# Editing a minibinder against a Lachnospiraceae BNR/Asp-box repeat protein

The binder covered an exposed strand near the N-terminus of its target, a Lachnospiraceae BNR/Asp-box repeat protein, along with a neighbouring, largely hydrophobic surface. All structures and binding outcomes described here were computed, not measured.

Target sequence: MEAVFYNFEKTKDGGTTWTEVNGDPFDQNMGVAEGLLFFTNDFGFAGLTYASEDFSMLYVTKDGGETFERLELPLDTVTELPSESAELGFTIEDYDYHTMPQIVDGKMEIYLQTDAMEQQGIIFQSEDNGVTWEYAGCKE

Starting binder, 69 residues: NEDDAGPLYALLIQLPASLSEAERAEARASVEEIARRAIEEGPELLVSARVEQSEDGPRLTYRLIFRRR

In silico complex, binder last:
């Protein structure tokens, strides 16, 4: 496994000099970057996945990238899995690929899927810009 | 080129310089796709995004450079 290291930096002179904001934003996790999104100057997400794309992690910043913390969704509130699960023998633990957040009807949504290519998944929504997350059923 | 833009930010992705050309191409494509999606599919907060590559001895660095509003 090759080592992949991440740093978060900023520049105020057009890239001539760079200042480190965070030298270890993902707590030494060595995944492959999935995405980077900011919803405000302070609030954003970074995603890490692996070459198989059947697992990913999301990290959230609430301080403009000075710190990133692993997002934890309330899995214990999930009452039904996507219909594919019965046919394919999936359990909640198989739904470990996190899509990058998107806005749907004014709410932030993240889907948990069995890999990056799946169409079915578990929906989590936030109505408070990522402060709290609620299970909202399944995407079929 | 923005007239009163704040600082530029970069997520640096550092890999071993010993990666094969195929692995380097895959890594580069991945980072460029992140930059494209951040501008085209993400919220409007990111004004620009681009990728720069550099190599410093044993390390290969991709800078995903972006500007927040």
């Amino acid at each position: 496994m090759e080592a992949v290291f991440y740093n978060f930096e900023k520049t105020k002179d057009g890239g001539t000099t760079w200042t480190e904001v965070n030298g270890d934003p993902f707590d030494q996790n060595m995944g492959v970057a999935e995405g980077l999104l900011f919803f405000t100057n302070d609030f954003g997400f970074a995603g890490l996945t692996y070459a198989s794309e059947d697992f990913s992690m999301l990290y959230v910043t609430k301080d403009g990238g000075e710190t990133f913390e692993r997002l934890e969704l309330p899995l214990d509130t999930v009452t039904e899995l996507p219909s594919e699960s019965a046919e394919l023998g999936f359990t909640i633990e198989d739904y470990d690929y996190h899509t990058m957040p998107q806005i749907v009807d004014g709410k932030m949504e993240i889907y948990l899927q069995t890999d990056a290519m799946e169409q079915q998944g578990i929906i989590f929504q936030s109505e408070d810009n990522g402060v709290t997350w609620e299970y909202a059923g399944c995407k079929e | 080129n923005e007239d009163d833009a704040g600082p530029l930010y970069a997520l640096l992705i550092q890999l071993p310089a010993s990666l094969s050309e195929a692995e380097r191409a895959e890594a580069r494509a991945s980072v460029e796709e992140i930059a494209r999606r951040a501008i085209e599919e993400g919220p409007e907060l990111l004004v620009s995004a681009r990728v720069e590559q550099s190599e410093d001895g044993p390390r290969l660095t991709y800078r995903l450079i972006f500007r927040r509003r």

The binder's first strand paired with target F5, N7, E9 and T11 through backbone hydrogen bonds, while its third strand reached target W18, L36 and F38. Each round edited the parent sequence, meaning the best design up to that point, and was compared with it.

## Round 1: L11V+L64A

L11V+L64A greatly weakened predicted affinity. Binder L11, in the first strand, had rested against target Y6, F8 and F26, whereas third-strand L64 made no consistent target contact. The variant could not be placed reliably. Shorter side chains may have underfilled the aromatic patch or loosened the binder's fold.

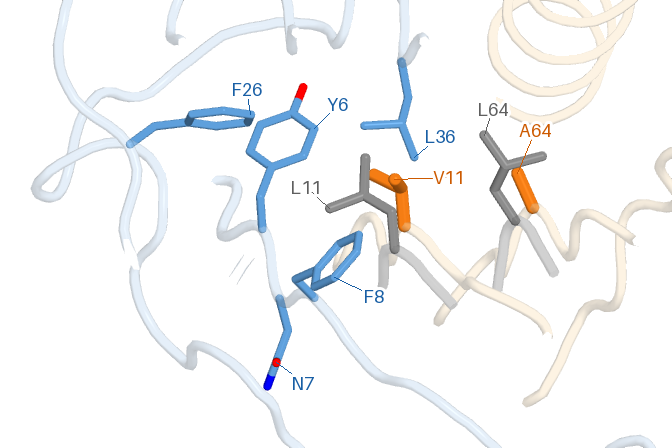
L11V+L64A near target Y6, F8 and F26, with old side chains gray, new ones orange and target residues blue. Only one of the repeated predictions is pictured each time, with dashes for its possible hydrogen bonds; some don't hold up in repeat predictions, and the text doesn't count them.

## Round 2: P7Q+L12F+L45M

With P7Q+L12F+L45M, the modelled complex was much less stable. Binder L12 had paired with target N7 and lain against E9. In the loops, binder L45 had covered target F38, F39 and T40, and P7 had only grazed the target. No dependable binding mode emerged, leaving the cause unresolved.

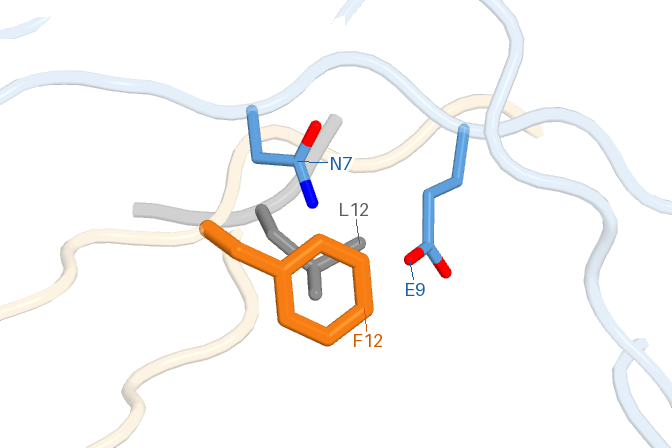
L12F beside target N7 and E9.

## Round 3: L12E+Q14E+P16K

Introducing L12E+Q14E+P16K into the first strand decreased predicted affinity, and the binder's position became uncertain. A glutamate replacing L12 may have been repelled by target E9. Q14E removed an amide that had hydrogen-bonded to target N7, and P16K replaced a contact with target E2.

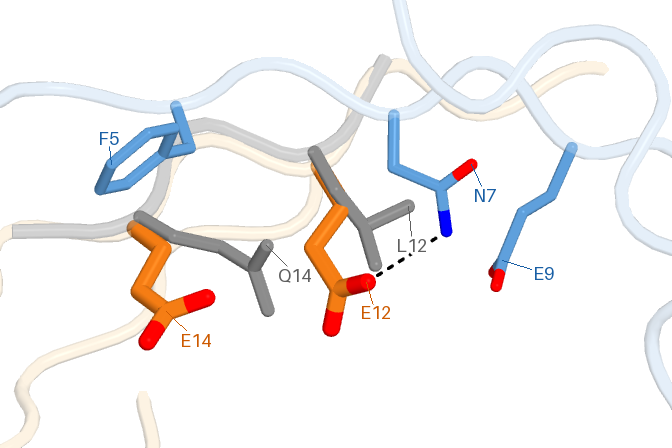
L12E+Q14E beside target F5, N7 and E9.

## Round 4: A10N+R63H+R68K

A10N+R63H+R68K weakened predicted affinity. Binder A10 and R63 had both touched target W18, with R63 also forming a salt bridge to E9. Binder R68 had hydrogen-bonded to the backbone of target N41. No trustworthy arrangement was found, but histidine, shorter and mostly uncharged, would probably have replaced the salt bridge poorly.

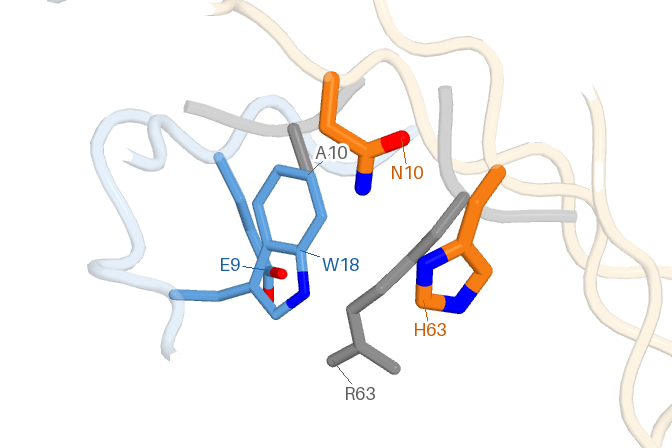
A10N+R63H near target E9 and W18.

## Round 5: Q14W+P16N

Once the binder acquired Q14W+P16N, the predicted complex was less stable and its geometry uncertain. Binder Q14 had lain against target F5 and hydrogen-bonded to N7, with P16 next to target E2. Tryptophan may have been too bulky here, although the loss of proline's rigidity could also have mattered.

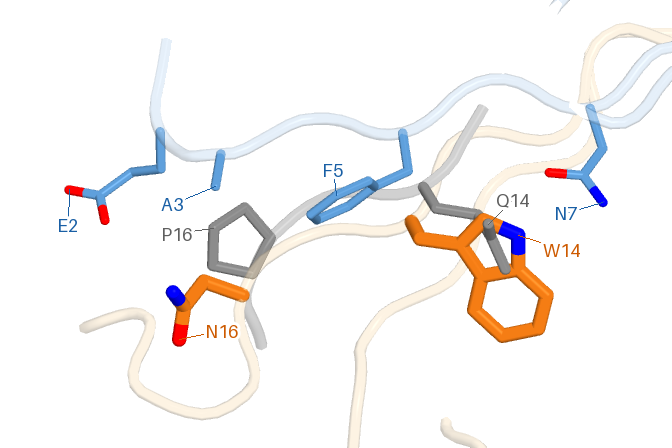
Q14W+P16N near target E2, F5 and N7.

## Round 6: Y9F+I65L

Introducing Y9F+I65L sharply decreased predicted affinity. Binder Y9 had contacted target F8 and K10, and third-strand I65 had contacted W18. The edits only removed a hydroxyl and moved a branch point, yet the binder no longer docked convincingly. The earlier contacts did not explain so large a loss.

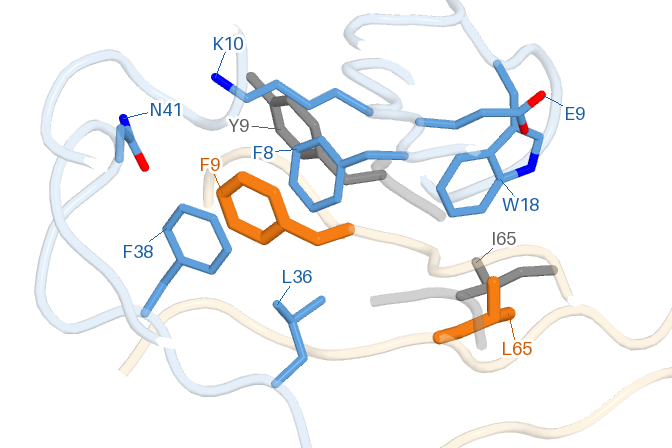
Y9F+I65L near target F8, K10 and W18.

## Round 7: Q14F+L15F+G42F

Q14F+L15F+G42F greatly improved predicted affinity. Binder F14 gave up the side-chain hydrogen bond to target N7 but lay along F5, Y6 and N7, and its backbone now paired with V4 as well as F5. Binder F15 covered target M1, E2 and A3, where leucine had touched V4.

In a binder loop, G42 had scarcely reached target L37, whereas F42 met L37, M100 and Q102. Longer strand pairing and more buried hydrophobic surface plausibly contributed, though no single edit could be credited. This variant became the parent sequence.

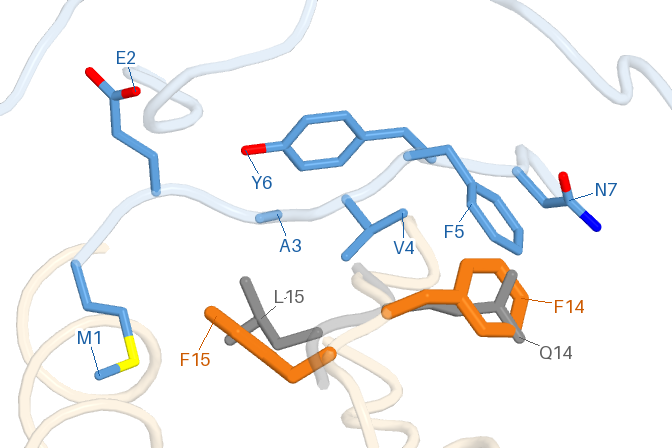
Q14F+L15F along target M1 through N7.

## Round 8: F14Y+R59A+F66V

With F14Y+R59A+F66V, the modelled complex was less stable. Binder Y14 gained a hydrogen bond to target N7 but lost contact with Y6. In the third strand, R59A removed a contact with target F5, while V66 engaged L36, which F66 had only brushed. The new contacts apparently did not offset the losses, and the edits were dropped.

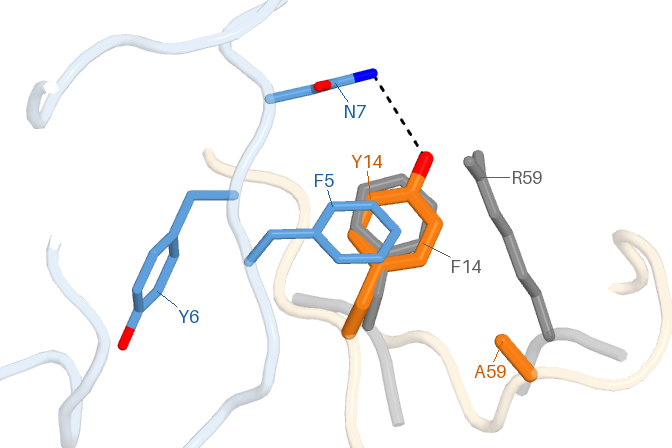
F14Y+R59A near target F5, Y6 and N7.

## Round 9: P7T+A38M

Introducing P7T+A38M increased predicted affinity. On the binder's helix, A38 had made no lasting target contact, but M38 reached target G35, L36, L37 and M100. Loop residue 7 remained marginal, shifting from target N41 to T11. A flexible, nonpolar side chain filling the hydrophobic patch was the likelier explanation, although it was not tested alone. Both edits entered the parent sequence.

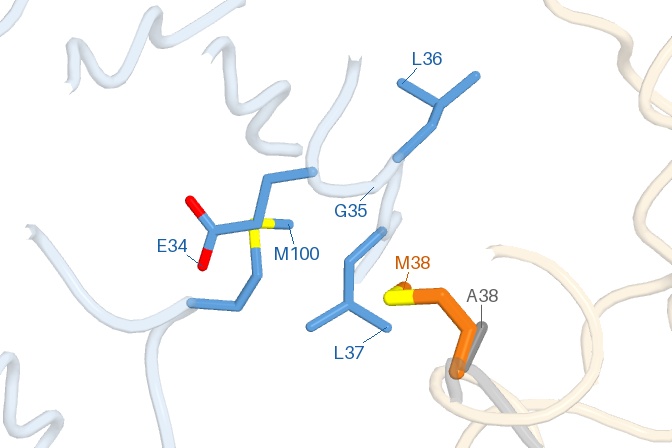
A38M against target G35, L36, L37 and M100.

## Round 10: E26R+A27S

E26R+A27S left predicted affinity about the same. On the helix, binder E26 had contacted target M1 and A27 had skimmed it, and neither replacement stayed in touch. Tolerance of a charge reversal suggested that this edge of the interface contributed little. The parent sequence was retained.

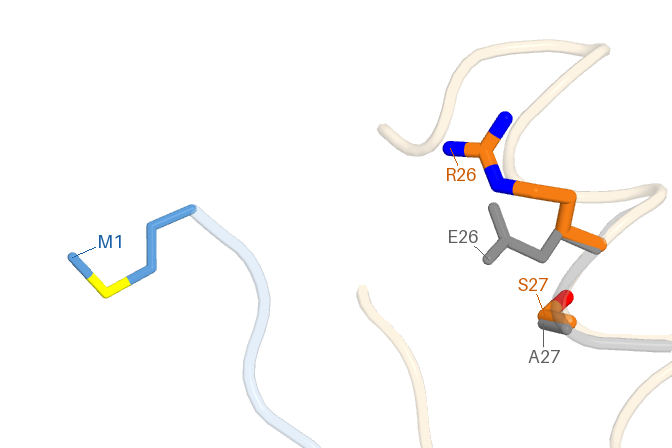
E26R+A27S near target M1.

## Round 11: D4N+A10I

When the binder acquired D4N+A10I, the predicted complex was far less stable and could not be positioned with confidence. Loop residue D4 had lacked a regular target contact, whereas binder A10 had paired with target E9 and sat against W18. Isoleucine may have crowded a space suited to a methyl group.

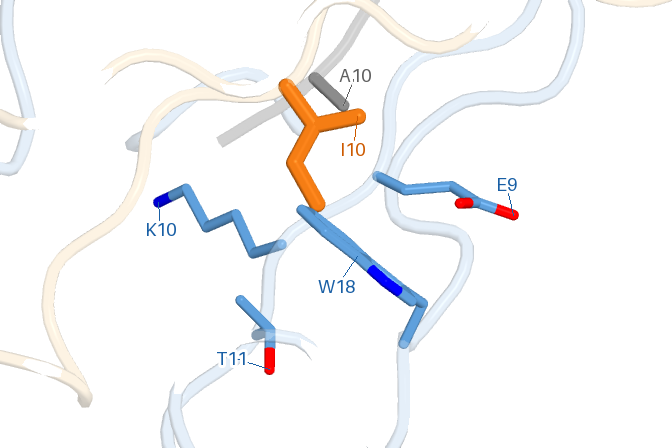
A10I near target E9 and W18, with the variant laid onto the parent sequence's pose.

## Round 12: Y9M+F14Q

Introducing Y9M+F14Q increased predicted affinity. Binder M9 kept tyrosine's contacts with target F8 and F38 and added K10 and N41, giving up L36 and a hydrogen bond to the F38 backbone. The restored Q14 regained its hydrogen bond to target N7 while still pairing with V4 and F5, so that pairing did not require an aromatic residue.

Binder D4 and G6 also gained hydrogen bonds to target N41 and D13, respectively. Methionine's flexibility may have helped this end of the binder settle. The variant became the parent sequence.

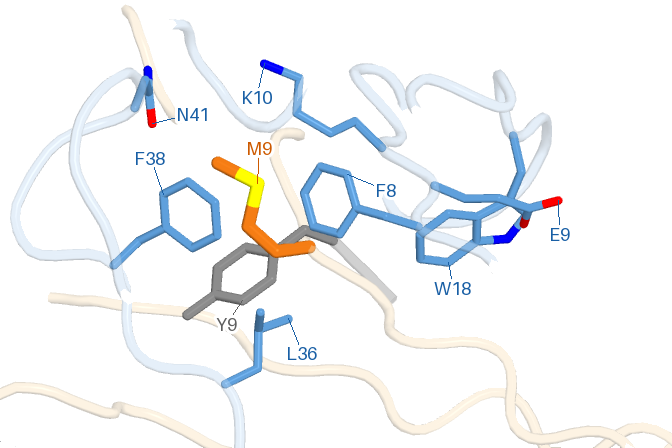
Y9M among target F8, K10, F38 and N41.

## Round 13: F15L+E41M+L46Q

F15L+E41M+L46Q greatly weakened predicted affinity, leaving no reliable placement. Binder F15 had covered target M1, E2 and A3, loop residue L46 had contacted L37, and helix residue E41 had just reached Q102. Removing the ring and putting a polar group beside target L37 could each have cost hydrophobic contact.

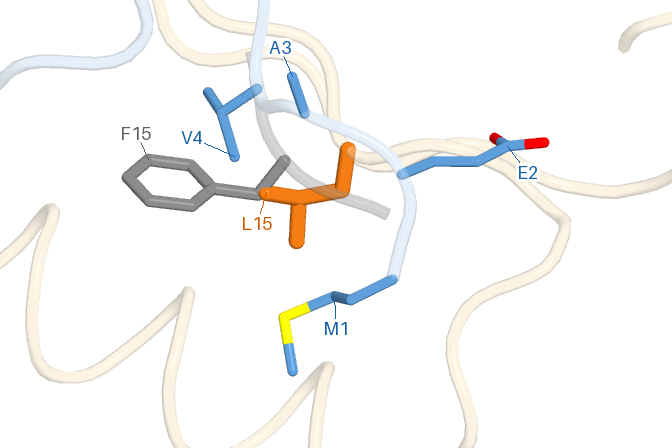
F15L near target M1, E2, A3 and V4.

## Round 14: I65S+F66I

With I65S+F66I in the third strand, the modelled complex was much less stable. Binder S65 almost lost the contact that isoleucine had made with target W18, while I66 kept L36 and added L37. Elsewhere, binder G6 and Q14 lost their hydrogen bonds to target D13 and N7. A small polar residue probably covered the tryptophan ring poorly.

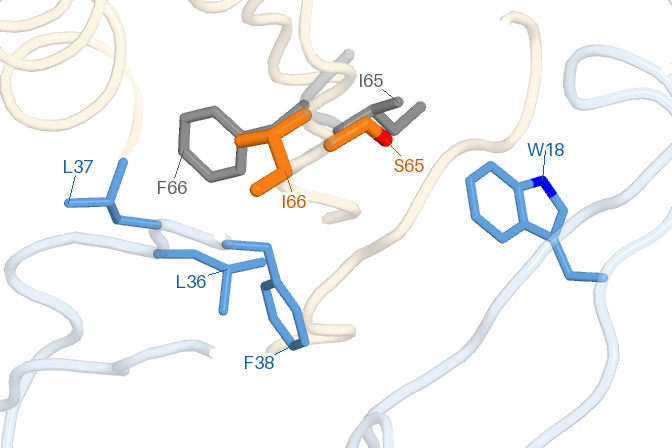
I65S+F66I near target W18, L36 and L37.

## Round 15: E26L+F66L

Introducing E26L+F66L decreased predicted affinity. Binder L26 lost contact with target M1, L66 still touched L36, and binder M38 withdrew from target M100. Since position 26 had tolerated arginine, F66L was the likelier cause. Every variant with an aliphatic residue at 66 fared worse, though each carried other edits.

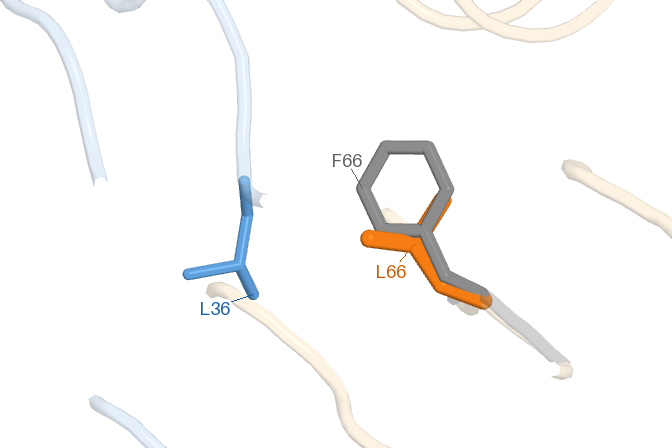
F66L beside target L36.

## Round 16: A10G+T61L

A10G+T61L greatly weakened predicted affinity. Binder G10 preserved the backbone bond to target E9 but no longer touched W18, and binder L8 lost W18 too. Third-strand position 61 had no persistent target contact before or after. Glycine probably left a gap beside the ring and made the strand more flexible.

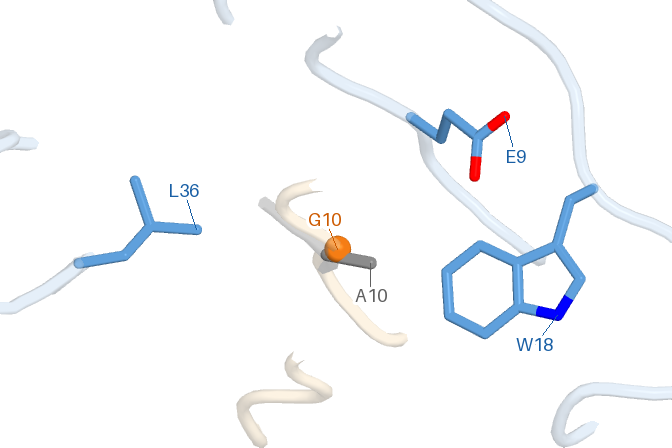
A10G near target E9 and W18.

## The best design

The round 12 design was the best overall, with a confidently modelled interface and much stronger predicted binding than the start. It carried P7T+Y9M+L15F+A38M+G42F.

Final sequence: NEDDAGTLMALLIQFPASLSEAERAEARASVEEIARRMIEEFPELLVSARVEQSEDGPRLTYRLIFRRR

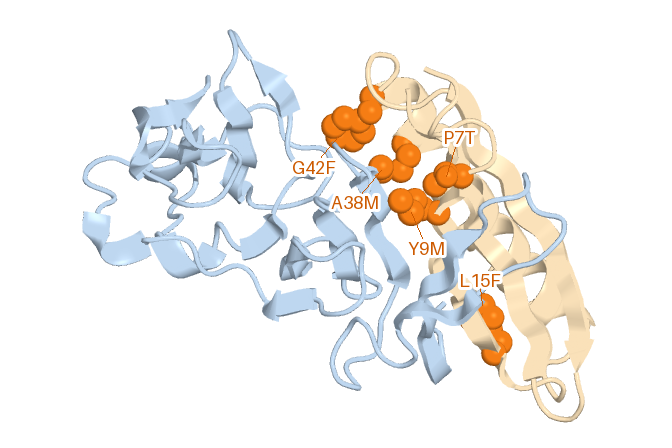
The final complex, with the target pale blue, the binder pale orange and side chains that differ from the start as orange spheres.

## What the predictions favor

The predictions favor a binder strand that pairs with target V4 through T11 using positions 8, 10, 12 and 14. Along it, they favor flexible methionine at 9 beside target F8 and F38, leucines at 11 and 12, glutamine at 14 to hydrogen-bond with target N7, and phenylalanine at 15 over the target's N-terminus.

Around target W18, the preferred binder residues were A10, I65 and R63, the last also forming a salt bridge with target E9. The patch around target L36, L37 and M100 suited large nonpolar side chains, supplied by binder M38, F42, L45, L46 and F66.

The predictions argue against enlarging or removing the methyl group at binder position 10, placing an acid at 12, putting polar residues at 46 or 65, and replacing the ring at 66. Because edits always came in groups, these preferences for individual positions remain inferences.